# A minibinder meets a prolyl 4-hydroxylase domain

Our target is a prolyl 4-hydroxylase alpha subunit Fe(2+) 2OG dioxygenase domain-containing protein from leotiomyceta: MMEDLQVTRYLEGQQYTNHYDWAANPAARNQTTNRETTFFAVLDVECASCGTRFPKISVDWGVEDERWCNLVDCAAQTELTVRAVAGSAVFWRNLHSDGTGDARTLHAGLPAVGGKKIGLNIWTRRGV

Our starting binder has 64 residues: MSEDDELEIILIKDKETGGLTTIDEKPKEARIIVAEVNIKKLIKIIEEKKAGAEEILKFLLGEN

Backbone model:
């Protein structure tokens, strides 16, 4: 099942700190479903370094095709940081096959320094 | 299927990065894949069909 679409506006300097999109205990929130997948599209962007960072995912971009740097921040040490590029998106599965939350999906929306960012979130849900 | 704990991060764009190799960072890291799709069309399909995870994955991985 799909949640209602969410448009997210980051104004100058705003951020979303590290979080999971999945709930550790849906029953405690009277929820019978959990967020199975996340789709985040960048509709408009003015800030330069305001991507999405996954601190638990490490990649050495120095040994990869240089074209990756069009999609990811290759200077962001080892943590996967997906660039905020208008007309691009990122998609991931939040839950393991058994329905438990995947800790590797910890992520943050980096501060919107230099202007706004407009994103579109689409979450699908799975029964618990 | 149910034993597959690999995480896939799918980066979505309209052109130019096609042919990039999947990055597979075992065991605690994600596979990073590029999908070249029309994002407006994808968003419309997701919304109109109330697509679940499998339908979205099919579209991203070339079933469309």
């Amino acid at each position: 099942m799909m949640e209602d679409l969410q448009v997210t506006r980051y104004l100058e300097g705003q951020q979303y700190t590290n979080h999971y999109d999945w709930a550790a205990n849906p029953a405690a929130r009277n929820q019978t479903t959990n967020r199975e997948t996340t789709f985040f599209a960048v509709l408009d962007v003015e800030c330069a370094s305001c991507g999405t960072r996954f601190p638990k995912i490490s990649v050495d971009w120095g040994v990869e095709d240089e074209r990756w740097c069009n999609l990811v921040d290759c200077a962001a040490q080892t943590e996967l940081t997906v660039r905020a590029v208008a007309g691009s998106a990122v998609f991931w599965r939040n839950l393991h096959s058994d329905g438990t939350g995947d800790a590797r999906t910890l992520h943050a929306g980096l501060p919107a320094v230099g202007g706004k960012k407009i994103g579109l979130n689409i979450w699908t849900r799975r029964g618990v | 299927m149910s034993e597959d704990d690999e995480l896939e991060i799918i980066l979505i764009k309209d052109k130019e990065t096609g042919g990039l190799t999947t990055i597979d960072e075992k065991p605690k890291e994600a596979r990073i894949i590029v999908a070249e799709v029309n994002i407006k069309k994808l968003i419309k399909i997701i919304e109109e069909k109330k697509a679940g995870a499998e339908e979205i994955l099919k579209f991203l991985l070339g079933e469309n």

Let's begin with the site. The binder's first strand pairs its backbone with target A89 and F91. To one side, its strands cover a hydrophobic patch around target W68, L71 and L80. To the other, its helices rest against target F39, F91 and I122.

Every structure and binding outcome here comes from computation, not experiment. Each candidate makes substitutions in the best design so far, which we call the template.

## 1. L57D

We modify the binder through L57D, and its predicted affinity falls. In the second helix, binder L57 lies against target F91. With aspartate, the binder has no reliable placement, probably because a short, charged side chain makes a poor cover for an aromatic ring. We keep leucine.

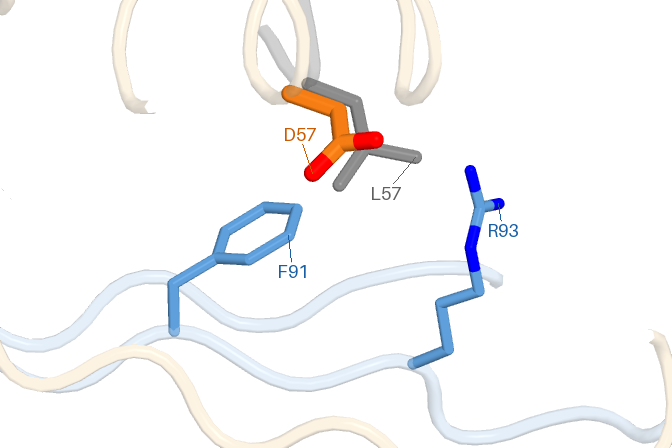
L57D beside target F91 and R93, with the old side chain gray, the new one orange and target residues blue. Throughout, dashed lines are the polar contacts of just the one model drawn; only those that persist from model to model count as bonds in the text.

## 2. I32K

In terms of predicted binding, I32K is a step backward from the template. Binder I32, on the third strand, nestles among target W61, W68 and L80. Lysine leaves the docking uncertain, plausibly because burying its charge there is costly. The template stands.

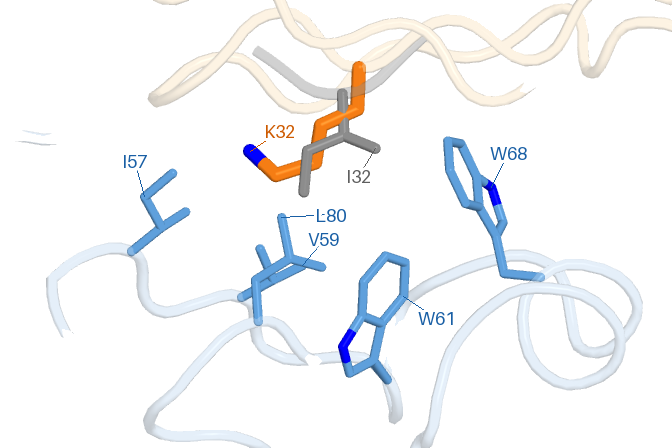
I32K with target I57, V59, W61, W68 and L80.

## 3. E25K

With E25K included, the binder is expected to outbind the template. The glutamate, on the second strand, has no lasting target contact, whereas lysine lies against target W68. Its long hydrocarbon stem and positive tip may both suit the tryptophan ring. This candidate becomes the template.

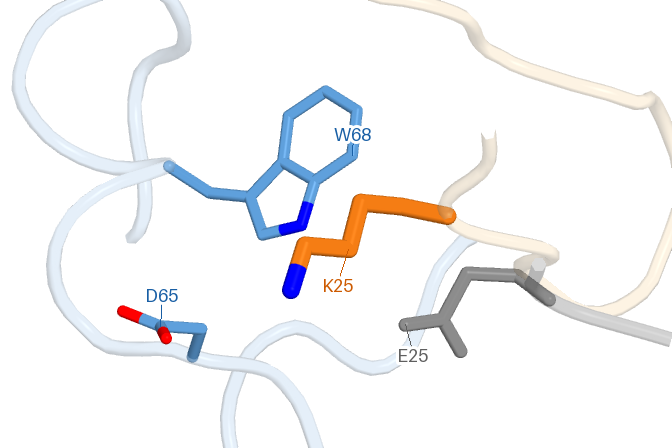
E25K near target D65 and W68, with the old binder laid onto the new pose.

## 4. V34Y/E47V

The computed effect of V34Y/E47V is improved target engagement. On the third strand, tyrosine keeps valine's contacts with target W68 and L71 and also reaches R67. In the first helix, binder V47 settles against target M2 and L5, which glutamate only grazes.

Elsewhere, binder K25 gains a hydrogen bond to the backbone of target D60, while binder I32 loses target W61. Both substitutions plausibly improve packing, but we cannot divide the credit. We carry both forward.

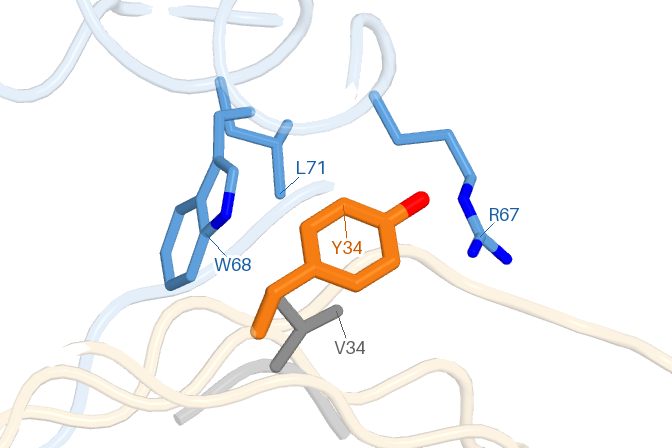
V34Y with target R67, W68 and L71.

## 5. L11E

The L11E candidate's modelled grip is far looser than the template's. Binder L11 projects from the first strand into a cluster of target W68, L71, V82 and V90. Glutamate yields no dependable pose, suggesting that this greasy pocket cannot compensate for a buried charge. Leucine stays.

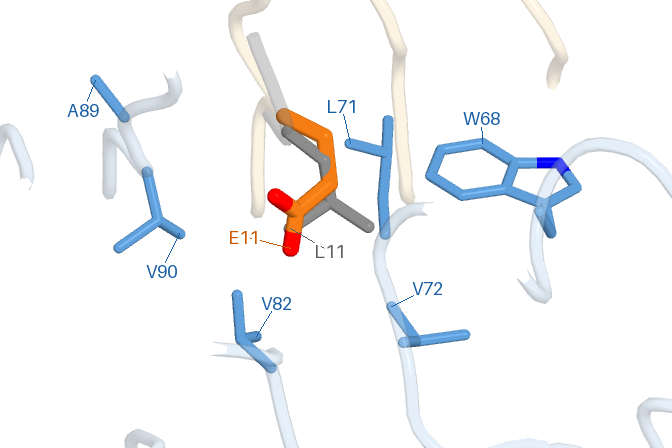
L11E among target W68, L71, V82 and V90.

## 6. L11Y/K13E/E36D

Once L11Y/K13E/E36D is introduced, the predicted interaction weakens sharply. Binder Y11 hydrogen-bonds to target S88 but gives up leucine's contacts with W68 and V90. Binder E13 only brushes target L71, where lysine rests firmly, and binder D36, on the third strand, loses a faint contact with target R67.

The whole binder shifts, and its L7 leaves target R104 and T105. Tyrosine may be too bulky for the pocket, though any of the substitutions could contribute. We keep none.

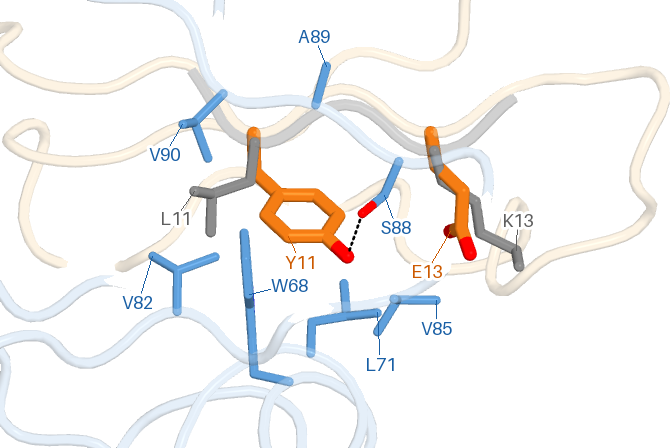
L11Y/K13E with target W68, L71, V82, S88 and V90.

## 7. I12Q

We alter the first strand through I12Q, and predicted affinity falls steeply. Binder I12 does double duty, pairing its backbone with target A89 while its side chain meets F39 and A89. Glutamine could offer the same backbone bond, yet no convincing complex emerges, so the hydrophobic side chain seems to matter. We retain isoleucine.

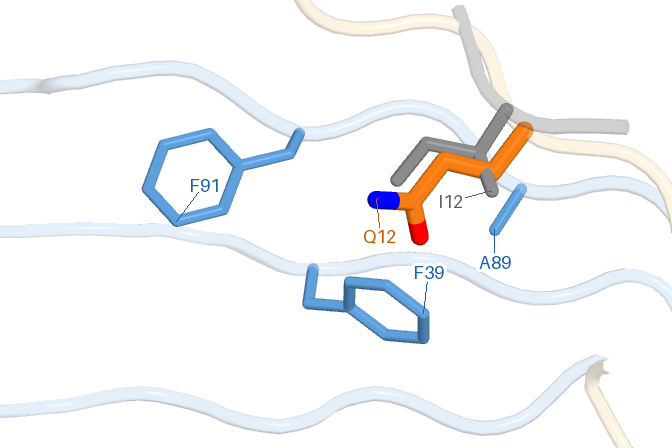
I12Q with target F39, A89 and F91.

## 8. I32P/I33V

For predicted binding, I32P/I33V is a large step backward. In the template, binder I32 contacts target V59, W68 and L80, while binder I33 merely skims that tryptophan. The candidate cannot be placed with confidence. Proline lacks a backbone amide hydrogen and may disrupt the third strand, although its effect is not isolated here. Both substitutions are dropped.

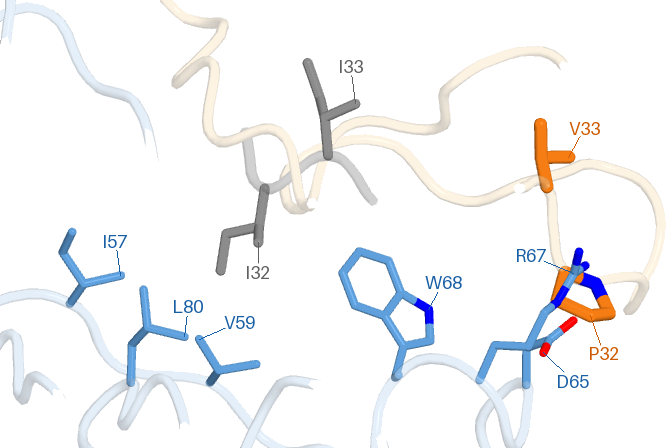
I32P/I33V laid onto the earlier design's pose, near target V59, W68 and L80.

## 9. D24E/A53G

With D24E/A53G in place, the binder is expected to track the template closely. At binder position 24, on the second strand, either acid just grazes target W68. In the second helix, glycine trades alanine's packing against target E36 for glancing contacts with E36, T37, F91 and T124. Binder V47 also loses target M2. The template is unchanged.

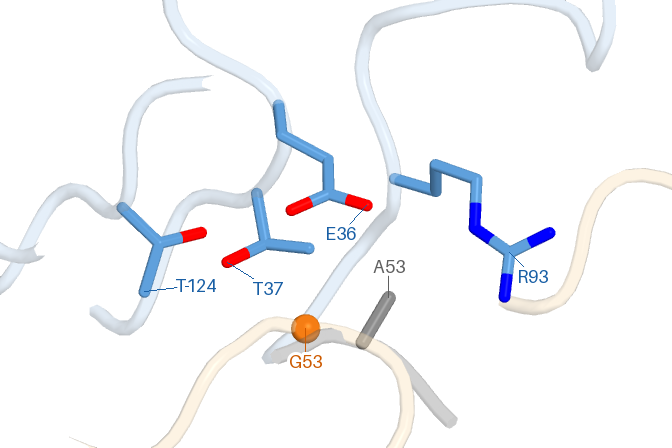
A53G with target E36, T37, R93 and T124.

## 10. I9S/E29Y

The modelled effect of I9S/E29Y is greatly reduced engagement. Binder I9, on the first strand, fits against target F54, I57 and L80. Binder E29, in a loop, leans on target I57 and makes hydrogen bonds with S58 and R104. The candidate has no trustworthy pose. Serine may leave a hydrophobic gap, tyrosine may upset the loop's bonds, or both. Neither goes forward.

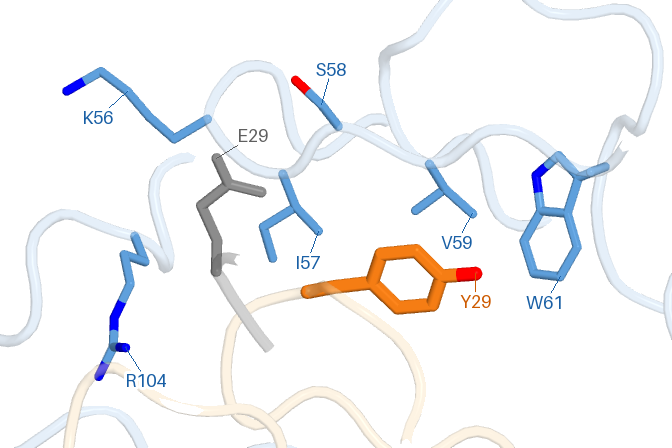
E29Y laid onto the earlier design's pose, near target I57, S58 and R104.

## 11. I32L/A51M/A53G

The I32L/A51M/A53G candidate's predicted grip is tighter than before. Binder L32 keeps target W68 and L80 and exchanges V59 for W61, so leucine's different branching may suit this pocket. Binder M51, in a loop, lightly touches target M2 and T124, and binder G53 again makes only glancing contacts.

Farther away, binder K13 gains target N70, and binder I39 gains target G87 and A89. We cannot single out a cause, and all three substitutions enter the template.

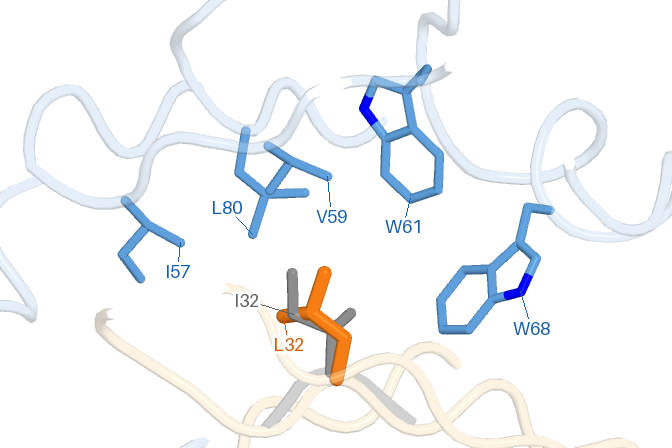
I32L with target I57, V59, W61, W68 and L80.

## 12. L32N

Once L32N is introduced, the computed interaction weakens greatly. Leucine's fit against target W61, W68 and L80 gives way to an unresolved pose. Asparagine is similar in size but polar. Taken with the lysine result, this suggests that the pocket needs a nonpolar occupant. We keep leucine.

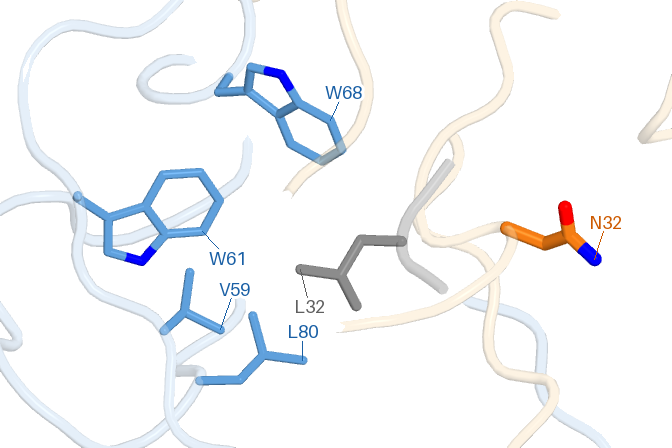
L32N laid onto the earlier design's pose, among target V59, W61, W68 and L80.

## 13. D24E

We now modify the binder through D24E alone, and its predicted affinity rises. Both acids make only slight contact with target W68, so the contacts do not explain the gain. Recall that this substitution, paired with A53G on an earlier template, makes little difference; context may matter. This time it joins the template.

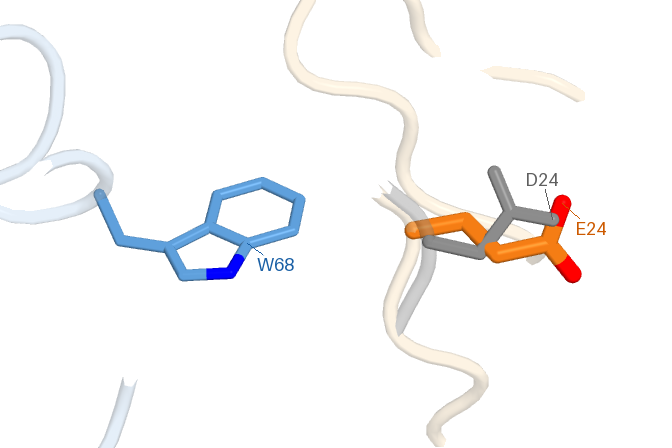
D24E beside target W68.

## 14. K13W/I39N

In modelled binding, K13W/I39N is a major step down from the template. Binder K13, on the first strand, lies along target N70 and L71, while binder I39, in the first helix, covers target G87, S88 and A89. With both replaced, the placement becomes unreliable. Crowding by tryptophan or lost hydrophobic cover could be responsible. The template stands.

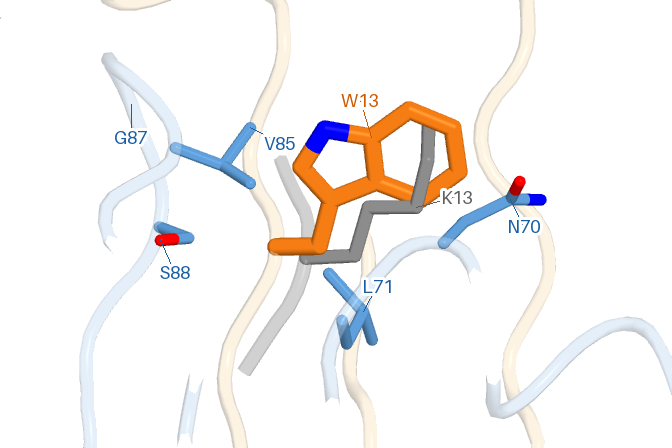
K13W with target N70, L71, V85, G87 and S88.

## 15. I12M/Y34L/G53I

As long as it carries I12M/Y34L/G53I, the binder is expected to underperform the template. Yet binder M12 adds contacts with target V90 and F91, and binder L34 keeps tyrosine's partners. Binder I53 swaps glycine's backbone hydrogen bond to target E36 for packing against F39, F91, I122 and T124.

The cost may lie elsewhere: binder L11, I39 and L60 lose target L71, A89 and F91, respectively. Local gains can apparently disturb their neighbours. We adopt none of these.

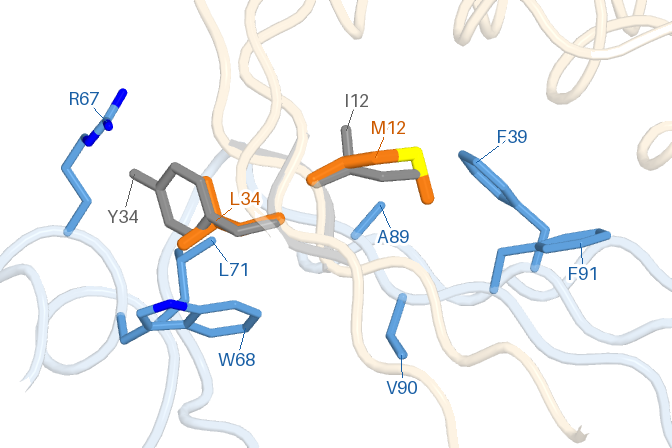
I12M/Y34L with target F39, R67, W68, L71, A89 and F91.

## 16. E29D/L32I/I46M

The predicted effect of E29D/L32I/I46M is reduced engagement. Binder D29 loses the backbone hydrogen bond to target R104, and binder I32 loses target V59 and W61. In the first helix, binder M46 meets target F39 and I122 just as isoleucine does. The losses may outweigh a new backbone pairing between binder D14 and target G87. We keep the template.

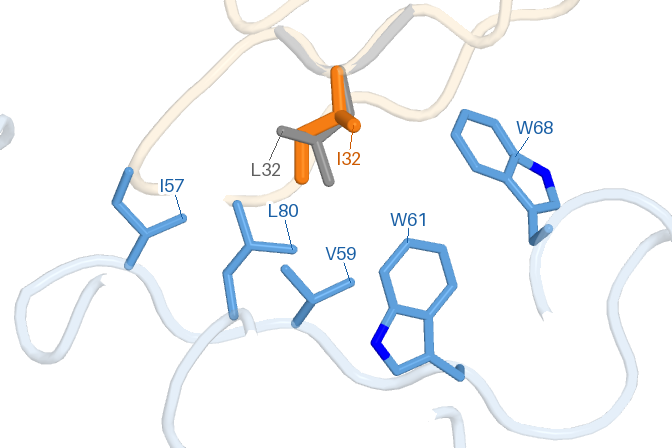
L32I with target I57, V59, W61, W68 and L80.

## What this target wants

The best design carries D24E/E25K/I32L/Y34 in place of valine, together with E47V/A51M/A53G. Its interface is confidently modelled, and it is predicted to bind far better than the start: MSEDDELEIILIKDKETGGLTTIEKKPKEARLIYAEVNIKKLIKIIVEKKMGGEEILKFLLGEN

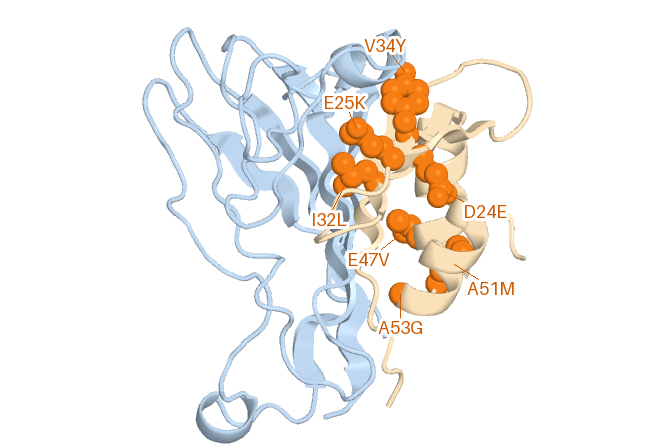
The final complex, with the target pale blue, the binder pale orange and side chains that differ from the start as orange spheres.

The predictions favor a first strand paired with target A89 and F91 and anchored by the binder's aliphatic I9, L11 and I12. Around target W68, they favor lysine at binder position 25 and a nonpolar residue at 32. Binder L32, Y34 and V47 all fit, though each arrives alongside other substitutions. Binder E29 supplies hydrogen bonds from its loop, and the helices offer a hydrophobic face, with binder I43 and I46 on target F39 and binder L57 on target F91.

They disfavor charged or polar replacements at binder positions 11, 12, 32 and 57, and probably proline in the third strand. They also caution against bulk that wins contacts in one place while loosening them in another.